Engineer: The surface to cover is an exposed strand edge and the neighbouring helices of the zinc metalloprotease FtsH, from an unclassified Planctomycetota bacterium. Our miniature binder meets it with two helices and a strand.

Target: MNDTGHPEAEAWHEAGHAVVAHLLGGRVRELTLEAEEEHLEGRASIEWRGLDASALAVVSGQVALGGPLAELLFRGDDSLDDPELLSTWEQDWSEVERCARVVEANAALRARLIRTWIDRVQGLLADDRVEERIARVADALDAHGTLDEELFESSLVD

Starting binder: MASADESLDDRIIAYIESLAERLGLEEVLEDARELLDKALEADEEAERRGEPPSITIDYFRRR

Backbone model:
Amino acid sequence: MNDTGHPEAEAWHEAGHAVVAHLLGGRVRELTLEAEEEHLEGRASIEWRGLDASALAVVSGQVALGGPLAELLFRGDDSLDDPELLSTWEQDWSEVERCARVVEANAALRARLIRTWIDRVQGLLADDRVEERIARVADALDAHGTLDEELFESSLVD
Amino acid sequence: MASADESLDDRIIAYIESLAERLGLEEVLEDARELLDKALEADEEAERRGEPPSITIDYFRRR
């Protein structure tokens, strides 16, 4: 067990994925702190309908940012100085890069694309109503361990 | 050494670029193809069922 295990932070991370996905039109099928894979702790399962690969990459890259950026709100910006914590977000960072490469082949333009996604997600998270939704979903997730679609949607409204 | 005045955005982008360099181009391209393959599989499944295409993507947090 490393020092990055903080139950509320983990719940905020997954809630960040789910709420960002919901705002972008994704359907949150399941949210859990009890991922079965040995090296994983949490999982958010998001269904997307009717998107081609490019459109899918645009929404998926932003949803992938939602976890780490929501967790940063909970923990504080100096969390980026902790290399052990950064490694817990590697799959999300890798998803961002992979999605950006689907959309933009040029490296300089790709970096600008990723900044656009960061700015958009940070803009969403700066809204107090969105942060409140994340907090409610995180509280529900921490209490239940797993949220199915119905319980997730109930948590969004209260 | 990293600048103490770097914006949060700059630090995140720098980390993502550093991660991509460590993973190597072949691994990153294989991961991008996986996304395309999932989208194509969703299209094939939708055709079999007579339904709109859909895909589920999992987002994780590591231990």

Analyst: All structures and effects here are computed, and none is confirmed by experiment. Each mutant is compared with the parent sequence, the best binder so far.

Engineer: What about methionine in place of the binder's Leu19, which rests on target Glu90 and Trp93?

Analyst: Predicted affinity is about unchanged, so the parent sequence stays. Methionine keeps Trp93 and trades Glu90 for Ser94. Either flexible, nonpolar side chain seems able to cover the tryptophan.

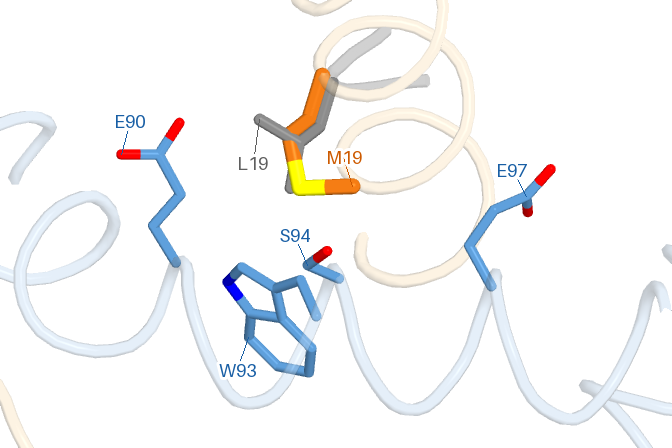
Methionine in place of Leu19 near target Glu90, Trp93 and Ser94, with the old side chain gray, the new one orange and target residues blue. Here and below, any dashes link polar atoms that lie close in one sampled model; the text goes by what most predictions agree on, which may be fewer bonds.

Engineer: Take valine in place of Leu8, which touches target Leu80, and tryptophan in place of Tyr59. That tyrosine sits among target His17, Ile46, Val63 and Ala64 and hydrogen-bonds to Ser60.

Analyst: Computed binding goes down, and the binder cannot be placed reliably. Tryptophan may be too bulky for the pocket, though the shortened residue 8 could also contribute.

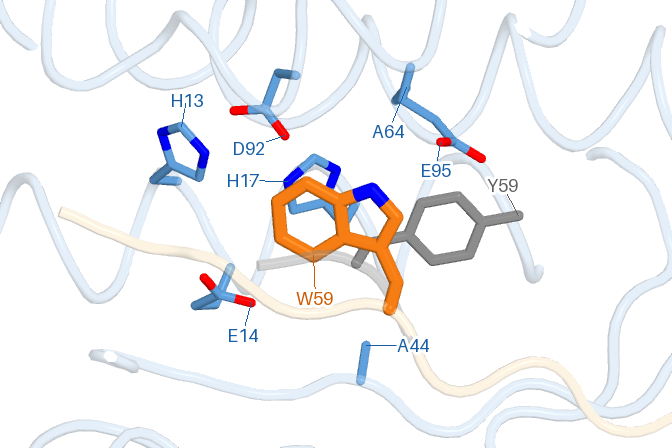
Tryptophan in place of Tyr59, with target His17, Ala44 and Ala64.

Engineer: And serine in place of that same Tyr59, with tyrosine in place of Ala20, which lies against target Glu97?

Analyst: Predicted affinity decreases, again without a trustworthy structure. Serine would leave the pocket mostly empty, and a ring at 20 might crowd the target helix.

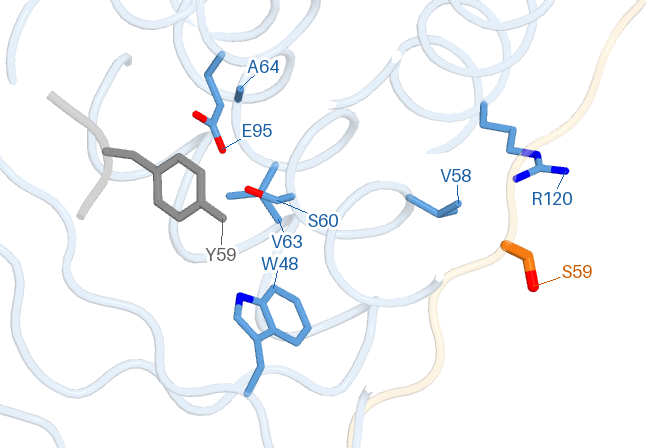
Serine in place of Tyr59, laid onto the parent sequence's pose, with target Ser60, Val63 and Ala64.

Engineer: Suppose we have serine in place of Ala32, which grazes target Arg98 and Val102, and tyrosine in place of Arg62, which contacts target Thr88 and forms a salt bridge with Glu90.

Analyst: Computed binding goes down. The binding geometry is uncertain, so I cannot tell whether the ring or the more polar residue 32 is responsible.

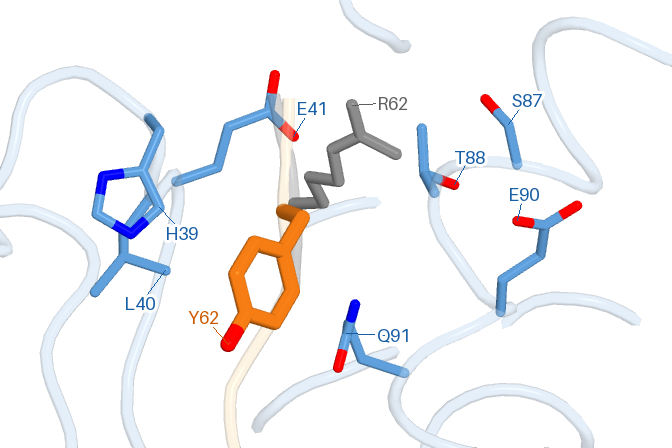
Tyrosine in place of Arg62, near target Thr88, Glu90 and Gln91.

Engineer: How about alanine in place of that Arg62, plus valine in place of Thr56, which leans on target Ser45?

Analyst: Predicted affinity increases, and this becomes the parent sequence. Val56 packs against target Glu47. Ala62 loses the salt bridge but keeps its backbone hydrogen bond to Thr88, while the binder's Tyr15 now hydrogen-bonds to Glu90. Removing the arginine may make room for that, and valine suits a strand, but this pair cannot separate the effects.

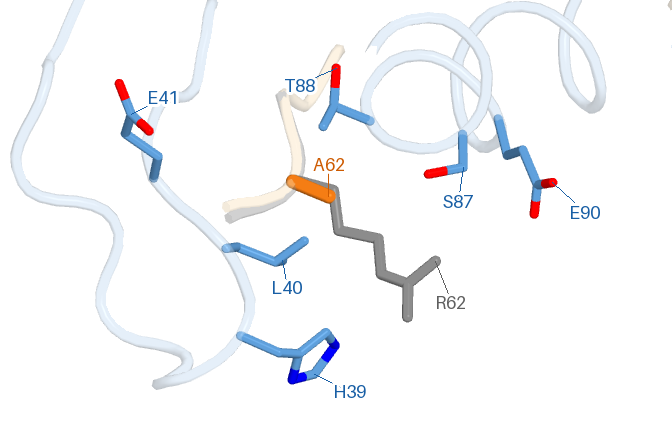
Alanine in place of Arg62, near target Thr88 and Glu90.

Engineer: Consider asparagine in place of Glu17 and arginine in place of Ala32. The first only brushes target Ala111, the second Arg98, Arg101 and Val102.

Analyst: Computed binding goes down sharply, leaving no dependable pose. Arg32 would put positive charge beside the target's arginines, and asparagine tends to weaken helices. Either could matter.

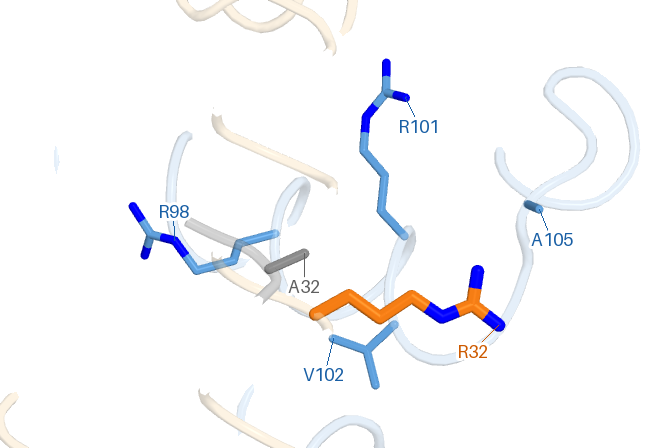
Arginine in place of Ala32, near target Arg98, Arg101 and Val102.

Engineer: What does alanine in place of Ile55 do alone? The isoleucine packs on target Leu56 and pairs its backbone with Trp48.

Analyst: It brings a large decrease in predicted affinity, and the complex is no longer modelled with confidence. The branched side chain probably both covers Leu56 and steadies the strand for pairing.

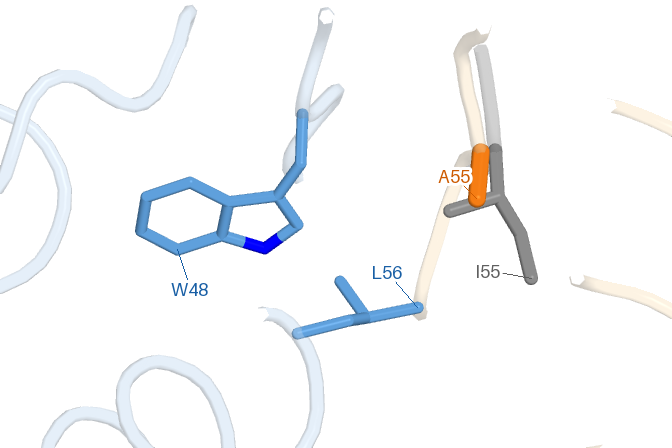
Alanine in place of Ile55, with target Trp48 and Leu56.

Engineer: Now phenylalanine in place of Tyr15, which contacts target Leu86, Glu90 and Trp93, and leucine in place of Phe60, which lies on target Leu40, Arg43 and Gln91.

Analyst: Computed binding goes down steeply, with no reliable placement. One mutation removes the hydroxyl that bonds to Glu90 and the other a broad, flat ring, so the cost may be shared.

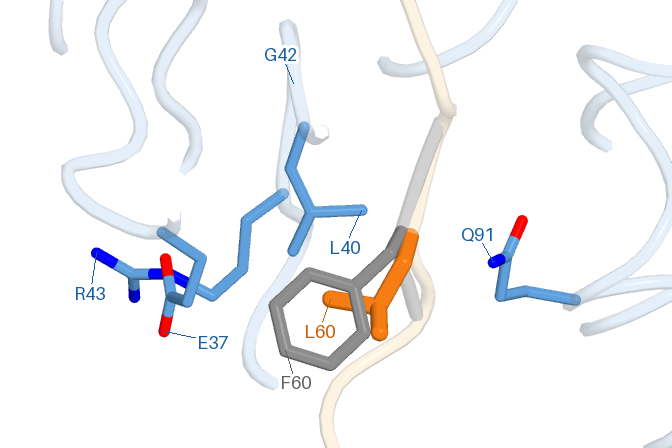
Leucine in place of Phe60, with target Leu40, Arg43 and Gln91.

Engineer: What about valine in place of Ile55, beside target Leu56, and phenylalanine in place of Tyr59, the partner of target Ser60?

Analyst: Predicted affinity decreases. Valine keeps the same contacts and phenylalanine still occupies the pocket, but the hydrogen bond to Ser60 is gone. That is a plausible cause, although valine also offers less nonpolar surface.

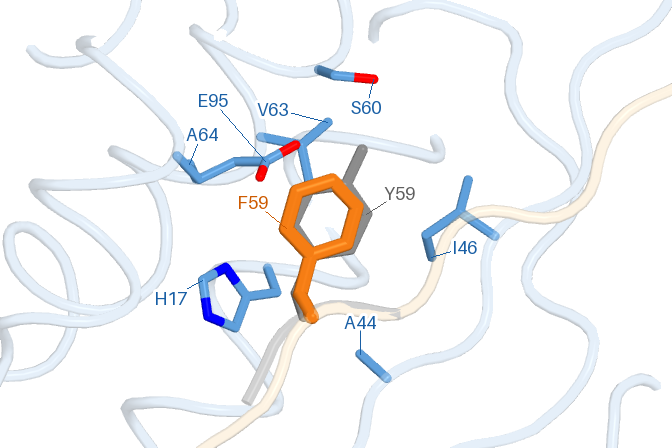
Phenylalanine in place of Tyr59, among target His17, Ile46, Ser60 and Val63.

Engineer: Take valine in place of Ile13, which packs on target Arg115 and Ile118, and glutamate in place of Asp31, which touches target Arg98.

Analyst: Computed binding goes down. Glu31 still meets Arg98, but Val13 shifts to target Ala111 and Ile114, and the binder's Arg61 loses its salt bridge to target Glu41. Perhaps the shorter residue 13 seats its helix differently.

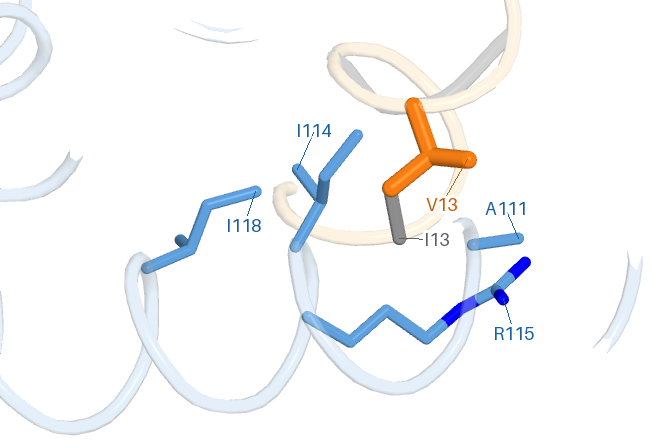
Valine in place of Ile13, with target Ala111, Ile114, Arg115 and Ile118.

Engineer: Arg11 forms a salt bridge with target Asp81 and hydrogen-bonds to the backbone of Leu80, while Leu36 touches target Val102. What follows from leucine in place of Arg11 and phenylalanine in place of Leu36?

Analyst: A decrease in predicted affinity. Leu11 still packs on Leu80 but cannot make either polar interaction, which may account for some of the loss. Phe36 meets target Ala53 instead of Val102.

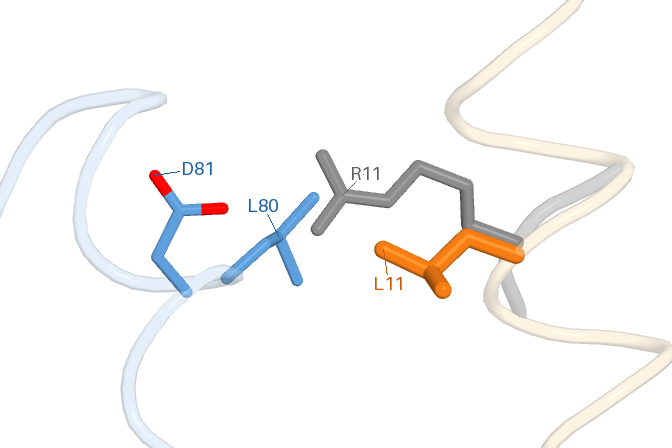
Leucine in place of Arg11, with target Leu80 and Asp81.

Engineer: And aspartate in place of Glu34, which hardly reaches target Arg98?

Analyst: Computed binding goes up, so Asp34 joins the parent sequence. It forms a salt bridge with Arg98. The charge is the same, so the shorter side chain presumably positions it better.

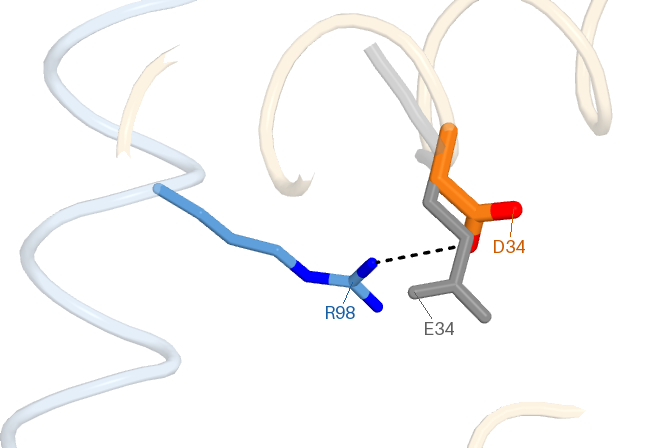
Aspartate in place of Glu34, with target Arg98.

Engineer: Suppose we combine valine in place of Ile13, next to target Arg115 and Ile118, with arginine in place of Ala62, on target Thr88.

Analyst: Predicted affinity decreases greatly. Val13 loses Ile118, and Arg62 lies against target Gln91. The binder's Tyr15 stops packing on target Glu90, and its Arg22 loses a salt bridge there. Both mutations may be disturbing the first helix.

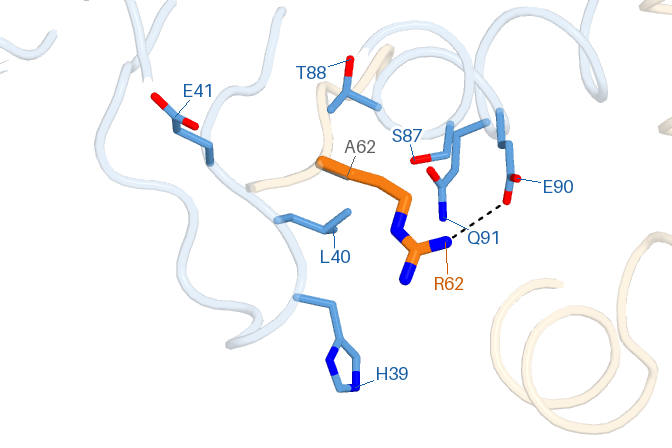
Arginine in place of Ala62, with target Thr88, Glu90 and Gln91.

Engineer: How about glutamine in place of Ala39, which touches target Ala53, and isoleucine in place of Ser54, which hydrogen-bonds to target Glu47?

Analyst: Predicted affinity increases, and both enter the parent sequence. Gln39 hydrogen-bonds to the backbone of target Leu51 and packs on Asp52 and Ala53. Ile54 gives up the hydrogen bond to lie along Glu47 and Arg49, whose carbon stems can support a nonpolar neighbour. Either added contact could explain the gain.

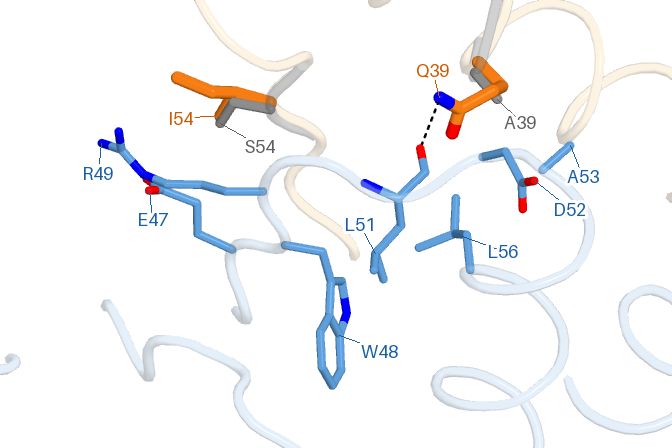
Glutamine in place of Ala39 and isoleucine in place of Ser54, with target Glu47, Arg49, Leu51 and Ala53.

Engineer: Consider valine in place of Ile55, on target Leu56, this time with leucine in place of Tyr59, in the pocket by target Ile46 and Ser60.

Analyst: Computed binding goes down a long way. Val55 keeps its contacts, but Leu59 reaches neither Ile46 nor Ser60, and the binder's Ile57 comes off target Trp48. An underfilled pocket seems likely, though residue 59 is not changed alone.

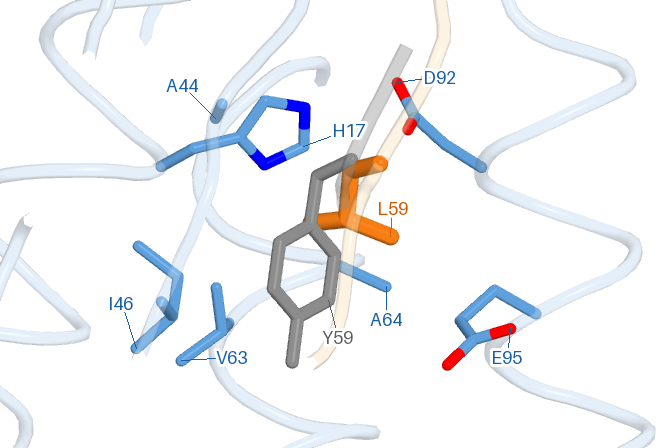
Leucine in place of Tyr59, with target His17, Ile46, Val63 and Ala64.

Engineer: What about tyrosine in place of Leu19, on target Trp93, and methionine in place of Leu29, which skims target Arg101?

Analyst: The predicted affinity decreases substantially. Met29 remains marginal. Tyr19 spreads over target Glu90, Trp93 and Ser94, while the binder's Tyr15 loses its hold on Glu90. A rigid ring may displace that neighbour where methionine at 19 does not.

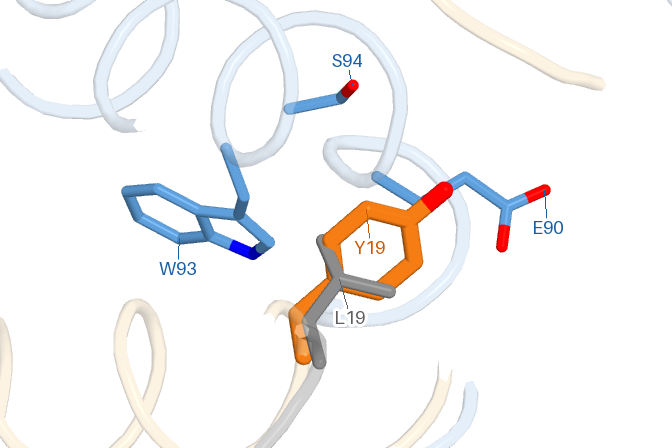
Tyrosine in place of Leu19, with target Glu90, Trp93 and Ser94.

Engineer: Take proline in place of Arg11, the partner of target Leu80 and Asp81, and tyrosine in place of Leu29, at the fringe of target Arg101.

Analyst: Computed binding goes down heavily, and no credible pose emerges. Proline removes the charge and probably distorts the helix. The tyrosine's share is unknown.

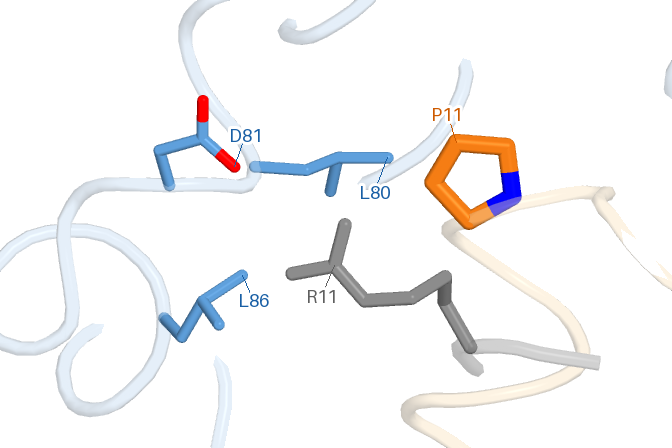
Proline in place of Arg11, with target Leu80, Asp81 and Leu86.

Engineer: And arginine in place of Ala62 by itself, where the alanine contacts target Thr88?

Analyst: Predicted affinity decreases by a wide margin. Arg62 forms a salt bridge with target Glu90, yet the binder's Tyr15 loses its hydrogen bond and packing there. This isolates the preference for alanine over arginine. A long side chain apparently disrupts contacts around Glu90 that are worth more than the salt bridge.

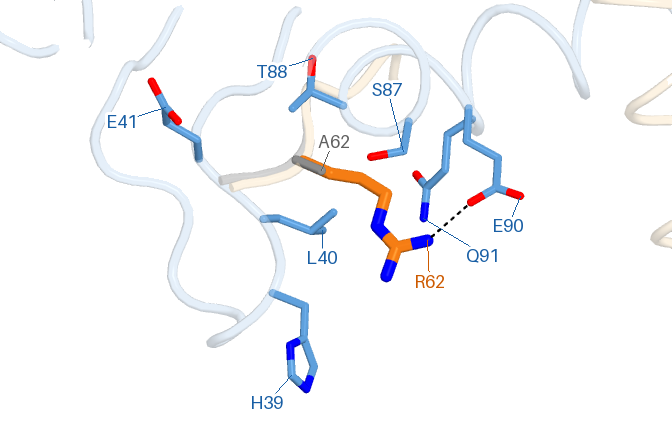
Arginine in place of Ala62, near target Ser87, Thr88 and Glu90.

Engineer: Which design comes out best overall?

Analyst: The one carrying Asp34, Gln39, Ile54, Val56 and Ala62. Its computed binding is far above the starting binder's, and its interface is predicted with confidence.

Final binder: MASADESLDDRIIAYIESLAERLGLEEVLEDARDLLDKQLEADEEAERRGEPPIIVIDYFRAR

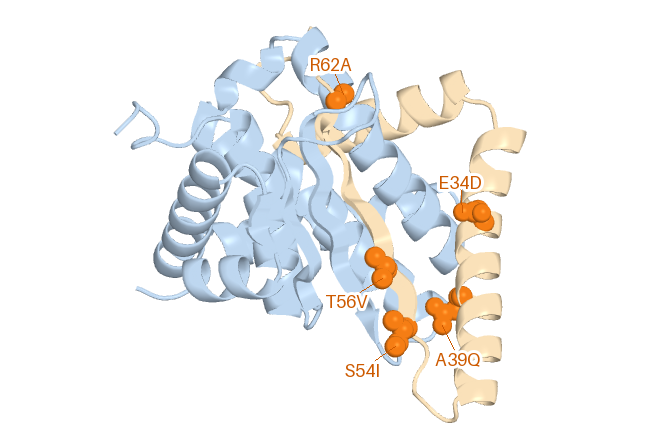
The final complex, with the target pale blue, the binder pale orange and side chains that differ from the start as orange spheres.

Engineer: So what does this target want?

Analyst: The predictions favor a binder strand paired along the target's edge from Gly42 to Trp48. That strand carries branched nonpolar residues at 54 to 57, notably Ile55 over target Leu56, then Tyr59 reaching target Ser60, Phe60 over target Leu40, and a small residue at 62.

On the binder's helices, they favor nonpolar residues at 12, 13, 16 and 19 along target Trp93 and Ile118. The polar anchors are Arg11 to target Asp81, Tyr15 to target Glu90, Asp34 to target Arg98, and Gln39 to the target's Leu51 backbone.

They argue against alanine at 55 and arginine at 62. Less certainly, since these come from paired mutations, they disfavor replacing Tyr59 or Arg11, shortening Ile13, a ring at 19, and positive charge at 32.